User: The target is a VapC family toxin from a type II toxin-antitoxin system of an unclassified Nostoc.

Target sequence: MKQRVIIDTGPLVAFINRREHLHAWVINTLATIEQPLLTCEAVIVETCFLLRNIYGGQETVMSLVDEGKILISMCLSEEVAVIKELLRQYQSVPM

Starting nanobody, numbered sequentially along the chain: QVQLVESGGGLVQTGGSLRLSCAASGRTDDINTMGWFRQAPGKEREFVSSIDIVQLLIFYANSVKGRFTISRDNAKNTVYLQMNSLKAEDTAVYYCAASLDVTAATRRPRFMDYWGQGTQVTVSS

Structure prediction before any mutation:
């Protein structure tokens, strides 16, 4: 059964930090999912920040990307376009 | 409460191959990373290879990359090390190790939670 998944910050942190409440759930879920996992640069940066106090945590994130287990499928420039449109919508007050 | 039992060690000629096995028993449901370290006489125990439970993080020491392959059978709680193109410098006692963690820190011995008793690998010219 073929299933590709976009991984977000929460599950990625929970995979690496076994103290996370959802650690066991993430392990079981990832065992059923086809690699590579898809993500964006913002998720990687946020995950590294949240793992800053976990020894080896940031290196682990980088290894997942370097070995091709996580594929960064969107770049920040693509996210900026989406963010600018959202900001325009919320800041487009008739003035 | 985890026991690790290595097997498959022995004497082999330079250029030859061996396959090591390590079976985990006891309370194994929390084990994440399994791997191999080795220790030559008079040297510190060094990292060889490791693999996590979902097989996303597979690591090799630079000295063995391309020659050794780690694999894992989760149904048997067993990790394997296929060692090809063996060299005299690969002569060592090989130790199986296991950790509750998946982080890159498990490439250092002090972050492994369980150890086997070791199996001798001797590579002769």
């Amino acid at each position: 059964m073929k299933q590709r998944v976009i991984i977000d910050t929460g599950p990625l942190v929970a995979f690496i930090n076994r103290r996370e409440h959802l650690h066991a759930w993430v392990i079981n879920t990832l065992a059923t999912i086809e690699q590579p996992l898809l993500t964006c640069e913002a998720v990687i940066v946020e995950t590294c920040f949240l793992l800053r106090n976990i020894y080896g945590g940031q290196e682990t994130v980088m290894s997942l990307v370097d070995e091709g287990k996580i594929l960064i499928s969107m770049c920040l420039s693509e996210e900026v376009a989406v963010i600018k449109e959202l900001l325009r919508q919320y800041q487009s007050v008739p003035m | 409460q985890v026991q690790l039992v290595e097997s498959g060690g022995g004497l082999v000629q330079t250029g030859g191959s061996l396959r090591l096995s390590c079976a985990a028993s006891g309370r194994t449901d929390d084990i994440n990373t399994m791997g191999w370290f080795r220790q030559a006489p008079g040297k510190e125990r060094e990292f060889v290879s490791s693999i996590d439970i979902v097989q996303l993080l597979i690591f090799y020491a630079n000295s063995v990359k391309g020659r050794f392959t780690i694999s894992r059978d989760n149904a048997k709680n067993t990790v394997y090390l296929q060692m090809n193109s063996l060299k005299a410098e690969d002569t060592a006692v090989y130790y199986c190790a296991a950790s509750l963690d998946v982080t890159a820190a498990t490439r250092r011995p002090r972050f492994m939670d369980y150890w086997g008793q070791g199996t001798q690998v001797t590579v002769s010219s």

Model: All structures and binding outcomes here are computed, not measured.

User: The first mutant pairs Leu56Trp and Leu57Val in the binder's CDR2. Leu56 touches target Phe15, Gln35 and Lys69, and Leu57 touches target Phe15, Thr60 and Leu64. Is the prediction stronger binding, weaker binding or no change?

Model: Stronger predicted binding, so this becomes the running best. Trp56 leaves target Phe15 but reaches Leu30, Leu37 and Leu64, keeps Gln35 and makes a backbone hydrogen bond to Lys69. Val57 keeps leucine's partners, while binder Arg108 loses its hydrogen bond to target Tyr55. Both new residues plausibly suit this largely hydrophobic surface, but neither can be credited yet.

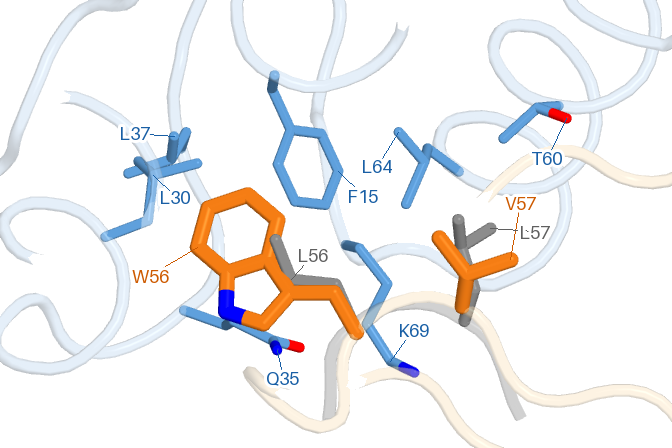
Leu56Trp and Leu57Val near target Phe15, Leu30, Leu37 and Leu64, with old side chains gray, new ones orange and target residues blue. Dashes in these pictures mark polar contacts in a single prediction; the text counts only contacts that most of the models share.

User: Phe59 in CDR2 rests on target Ser63, and Phe111 in CDR3 on target Tyr55. Do Phe59Met and Phe111Gln together favour binding or disfavour it?

Model: They are predicted to disfavour it. Met59 only grazes target Ser63, though Gln111 stays against Tyr55. Binder Arg108 regains target Tyr55, but binder Ala104 and Ala105 lose their contacts. Losing either aromatic ring could have unsettled the fit.

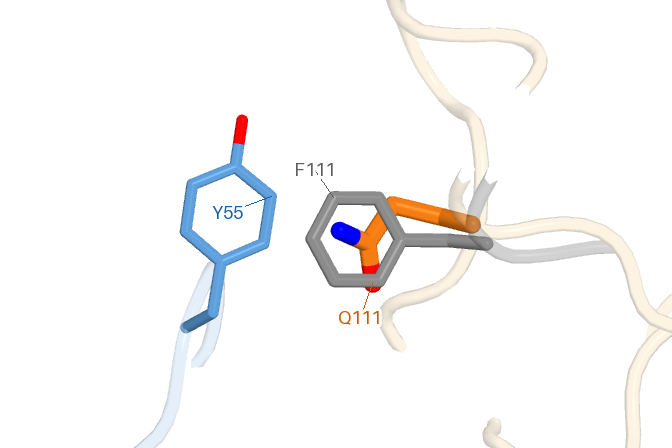
Phe111Gln beside target Tyr55.

User: Ala105 in CDR3 lies against target Tyr55. What is the expected outcome of Ala105Trp?

Model: Probably diminished binding. Trp105 leaves target Tyr55 and merely brushes Gly56 and Glu59. Binder Ala104 also loses its contact with target Glu59 and its backbone hydrogen bond to Thr60. The large ring may not fit where the methyl group does.

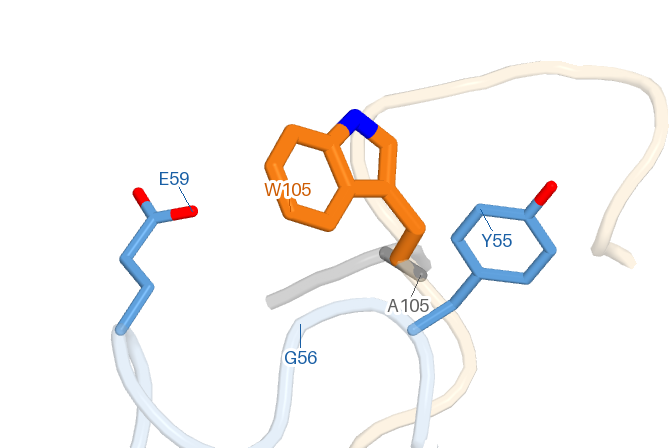
Ala105Trp with target Tyr55, Gly56 and Glu59.

User: Ile58 in CDR2 has no steady target contact, while Phe111 meets target Tyr55. Is the effect of Ile58Val with Phe111Gly positive, negative or null?

Model: Negative for predicted affinity. Neither new residue holds a contact with the target. Removing the ring beside target Tyr55 is the likelier cause, although Val58 could matter indirectly.

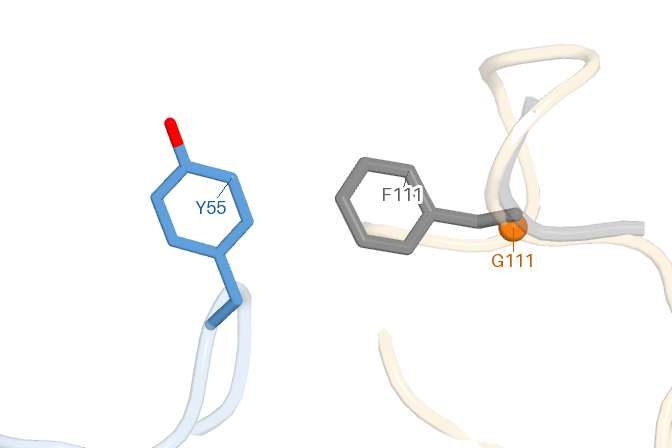
Phe111Gly near target Tyr55.

User: Leu100 in CDR3 leans on target Arg18. Would ordering Leu100Gly give me a better binder?

Model: No, a roughly equivalent one is predicted, and the running best stays. Gly100 hardly reaches target Arg18, and binder Asp101 loses its salt bridge to it. That arginine's loop apparently contributes little, or glycine's flexibility compensates.

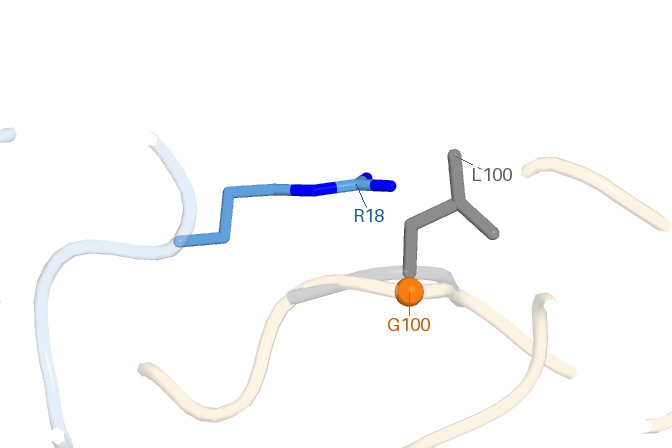
Leu100Gly beside target Arg18.

User: Binder Trp56 touches target Leu30, Gln35, Leu37 and Leu64, and its backbone bonds to Lys69. Where does Trp56Leu fall: stronger, weaker or unchanged?

Model: Stronger in the model, making it the running best. Leu56 contacts target Phe15, Gln35, Leu64 and Lys69. Binder Gln55 gains a backbone hydrogen bond to target Gln35, and binder Arg108 recovers its bond to target Tyr55. The smaller leucine seems to let the binder seat better. Only Leu57Val now differs from the start, so that edit accounts for the overall gain.

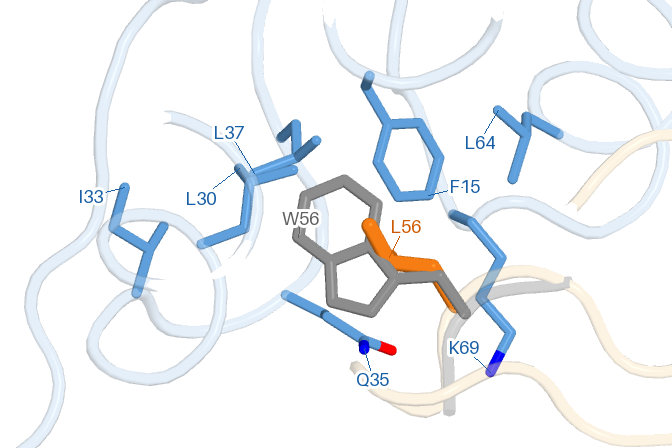
Trp56Leu among target Phe15, Leu30, Gln35, Leu37, Leu64 and Lys69.

User: Thr103 in CDR3 hydrogen-bonds to the backbone of target Tyr55 and touches Gly56. Binder Phe111 also meets that tyrosine. Does Thr103Tyr with Phe111Tyr favour binding?

Model: The prediction is that it disfavours binding. Tyr103 spreads across target Ile16, Ile54, Tyr55, Gly56 and Thr60 but lacks the hydrogen bond, while Tyr111 keeps its partner. Wider contact may not repay the lost bond, though either edit could be responsible.

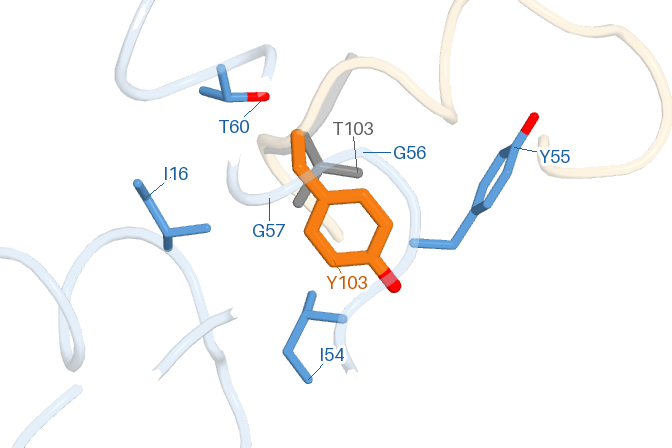
Thr103Tyr among target Ile16, Ile54, Tyr55, Gly56 and Thr60.

User: Arg107 in CDR3 forms a salt bridge with Glu59 on a target helix. What should I expect from Arg107Pro?

Model: Probably greatly diminished binding. Pro107 makes no lasting target contact, and binder Ala104 and Ala105 lose theirs too. Besides removing the charge, proline likely distorts the loop.

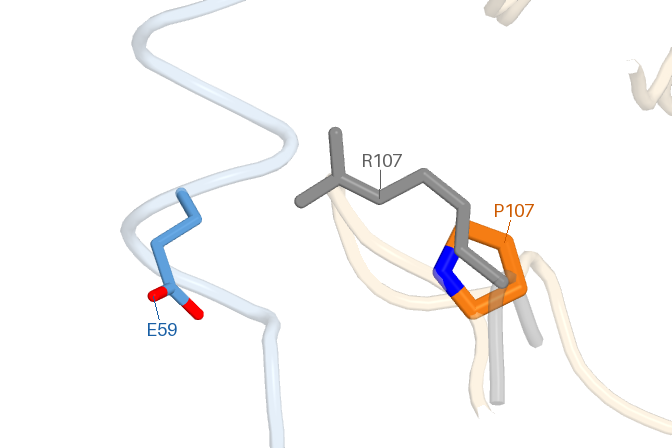
Arg107Pro near target Glu59.

User: Binder Ala105 still sits against target Tyr55. Is the effect of Ala105Pro positive, negative or null?

Model: Negative, as computed. Pro105 keeps target Tyr55 and adds Gly56, so the contacts don't explain the decline. Its constrained backbone may suit the loop less well than alanine's.

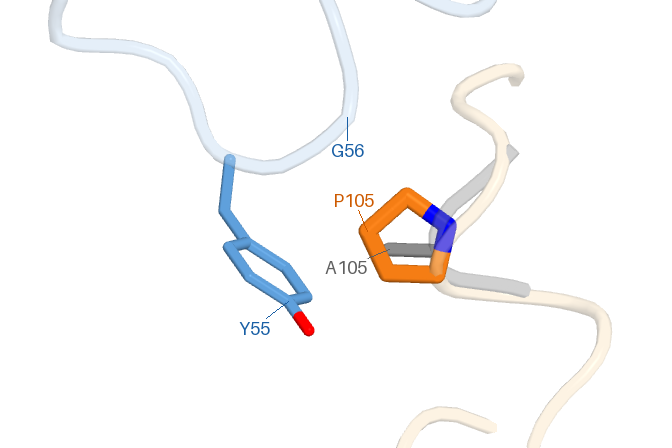
Ala105Pro beside target Tyr55 and Gly56.

User: Binder Thr103 has its hydrogen bond to the target Tyr55 backbone and its contact with Gly56. Would Thr103Ile alone give me a better binder?

Model: No, a far worse one is expected. Ile103 only skims target Ile16, Thr60 and the stretch from Ile54 to Gly57, although binder Asp101 settles against target Arg18. Isoleucine is branched like threonine but is larger and has no hydroxyl, which suggests this spot needs a small hydrogen-bonding side chain.

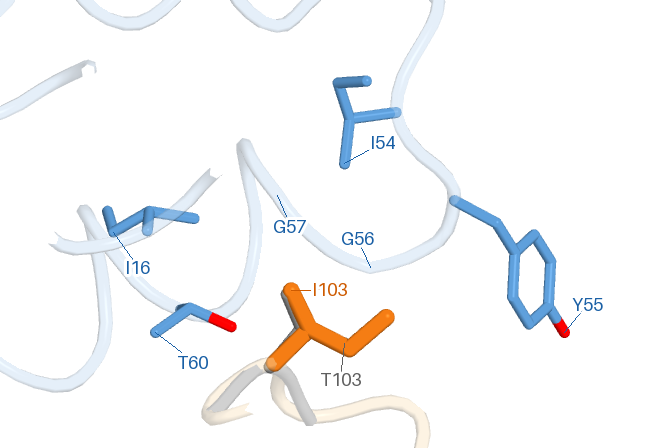
Thr103Ile with target Ile16, Ile54, Tyr55, Gly56, Gly57 and Thr60.

User: Asp52 in CDR2 just brushes target Phe15, and binder Leu100 rests on target Arg18. Which bin takes Asp52Trp with Leu100Glu: stronger, weaker or no change?

Model: Much weaker predicted binding. Trp52 contacts target Phe15, Thr60 and Leu64, and Glu100 forms a salt bridge with target Arg18. But CDR2 rearranges: its Gln55 gains target Phe15 and its Val57 gains Lys69, while its Val54 and Leu56 lose Phe15 and its Ile53 loses Ile27. Tryptophan may crowd out well-fitted neighbours, though the edits aren't separated.

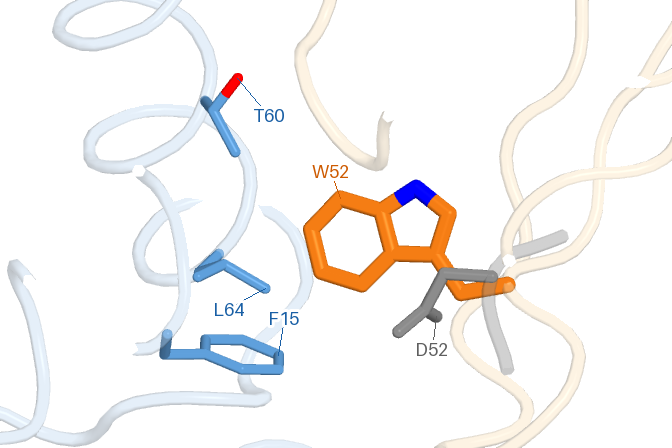
Asp52Trp near target Phe15, Thr60 and Leu64.

User: Arg110 in CDR3 makes only glancing contact with target Tyr55. Does Arg110Leu favour binding or disfavour it?

Model: Neither, the model suggests, so it isn't carried forward. Leu110 has no steady target partner, and the arginine probably offers little to lose.

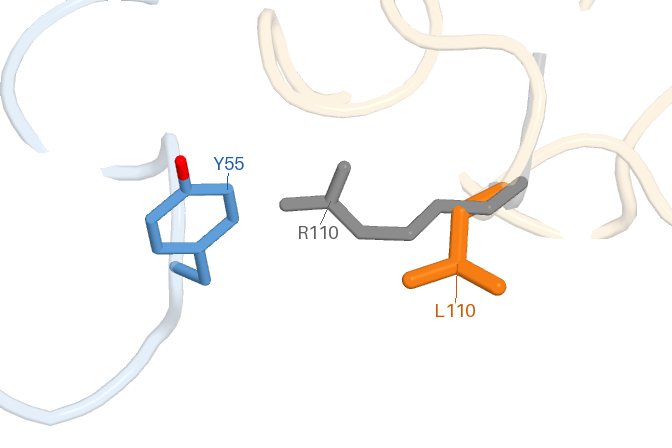
Arg110Leu near target Tyr55.

User: Binder Leu100 touches target Arg18, and binder Ala105 touches target Tyr55. What is the expected outcome of Leu100Arg with Ala105Leu?

Model: Probably sharply diminished binding. Arg100 brings its positive charge up against target Arg18. Leu105 touches target Tyr55 and Gly56, but binder Arg108 and Phe111 both lose that tyrosine. Repulsion, crowding or both could be at work.

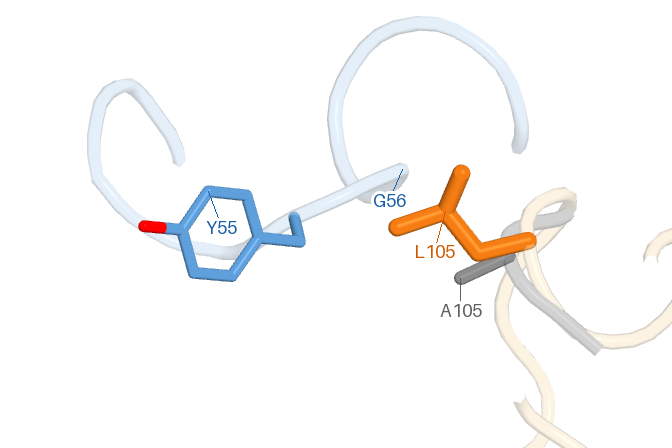
Ala105Leu beside target Tyr55 and Gly56.

User: Arg108 in CDR3 hydrogen-bonds to target Tyr55. Is the effect of Arg108Gln positive, negative or null?

Model: About null for predicted affinity, so arginine stays. Gln108 loses the bond and only grazes target Tyr55, suggesting that this interaction is dispensable.

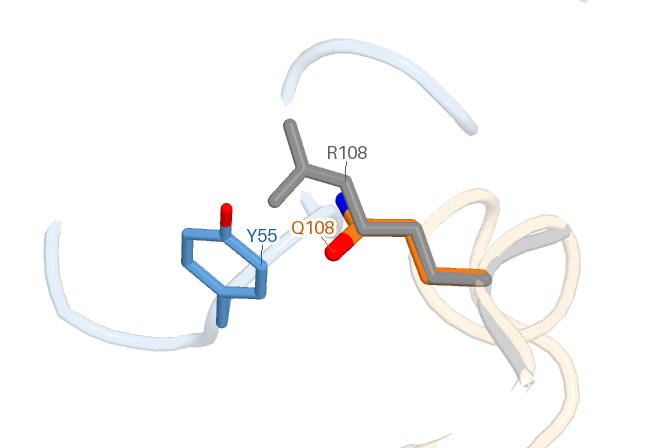
Arg108Gln beside target Tyr55.

User: Asp101 in CDR3 has a salt bridge to target Arg18, and binder Phe111 lies against target Tyr55. Would ordering Asp101Ala with Phe111Tyr give me a better binder?

Model: No, a worse one is predicted. Ala101 scarcely reaches target Arg18, while Tyr111 stays on Tyr55. The broken salt bridge is a tempting explanation, but Leu100Gly loses it without evident cost. Phe111Tyr appears in both this mutant and an earlier losing pair, so its hydroxyl is also a suspect.

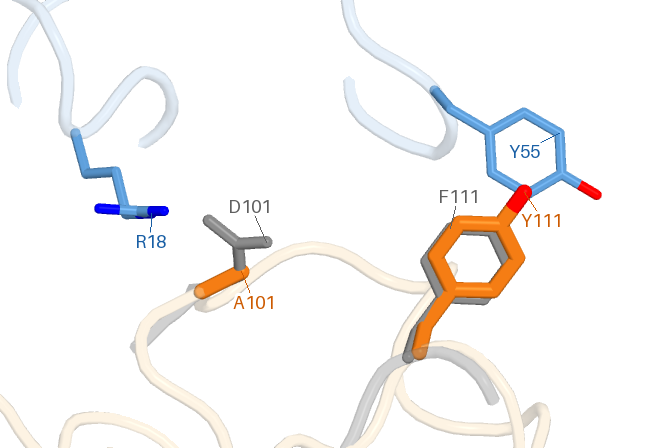
Phe111Tyr and Asp101Ala with target Arg18 and Tyr55.

User: Binder Arg107 pairs with target Glu59. Does Arg107His come out stronger, weaker or unchanged?

Model: Weaker in the prediction. His107, shorter and mostly uncharged, holds no target contact. The other contacts survive, so the salt bridge itself appears valuable, and the larger drop with proline may reflect added loop disruption.

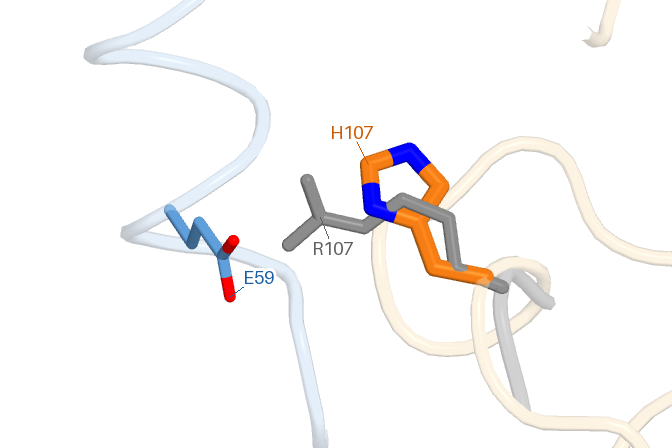
Arg107His near target Glu59.

User: Binder Leu56 contacts target Phe15, Gln35, Leu64 and Lys69, and binder Arg108 bonds to target Tyr55. Does Leu56Glu with Arg108Ile favour binding or disfavour it?

Model: It strongly disfavours predicted binding. The model can't place this mutant reliably on the target, so its contacts are unknown. Since position 108 tolerates glutamine, a charge forced against target Phe15 and Leu64 is the likelier culprit, though Ile108 may contribute.

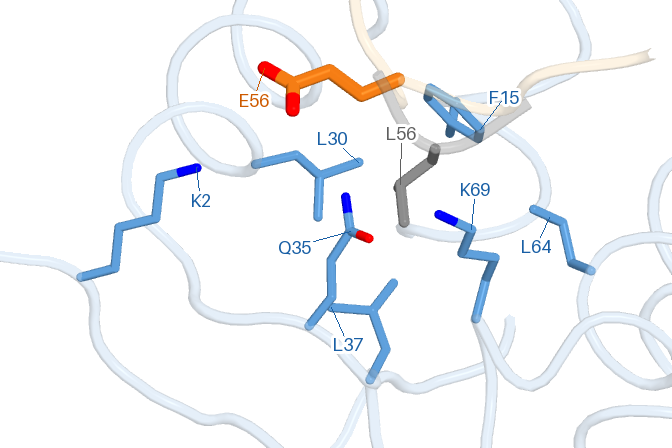
Leu56Glu laid onto the earlier design's pose, near target Phe15, Leu30, Gln35, Leu37, Leu64 and Lys69.

User: Which design is best overall?

Model: The starting nanobody with Leu57Val alone, which has a confidently predicted interface. Valine touches the same target residues as leucine, so the contacts leave the gain unexplained, though its compact shape may fit more easily.

Final sequence: QVQLVESGGGLVQTGGSLRLSCAASGRTDDINTMGWFRQAPGKEREFVSSIDIVQLVIFYANSVKGRFTISRDNAKNTVYLQMNSLKAEDTAVYYCAASLDVTAATRRPRFMDYWGQGTQVTVSS

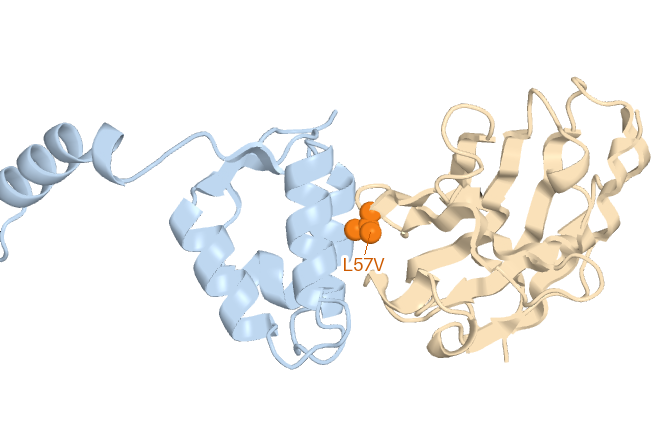
The whole final complex, with the target pale blue, the binder pale orange and the side chain that differs from the start as orange spheres.

User: What does this target want from a binder?

Model: The predictions favour modest hydrophobic side chains over the helical surface around target Phe15, Ile16, Ile27 and Leu64. Binder Ile53, Val54, Leu56, Val57 and Val102 cover it, with leucine preferred to tryptophan at 56 and valine to leucine at 57.

Around target Tyr55 and Glu59, they favour binder Thr103 for its hydrogen bond, Ala105 for its small size and Arg107 for its salt bridge. Binder Ala104 adds a backbone bond to target Thr60. Binder Phe111 looks worth keeping, though it only ever changes alongside another edit. Binder positions 100, 108 and 110 each tolerate a substitution without gaining from it.

The predictions argue against proline at binder 105 or 107, bulk at 103 or 105, and losing the charge at 107. Paired edits also caution against a large ring at binder 52, a negative charge at 56 and a positive charge facing target Arg18. Above all, they favour preserving the fit of both loops over adding contacts that displace a neighbour.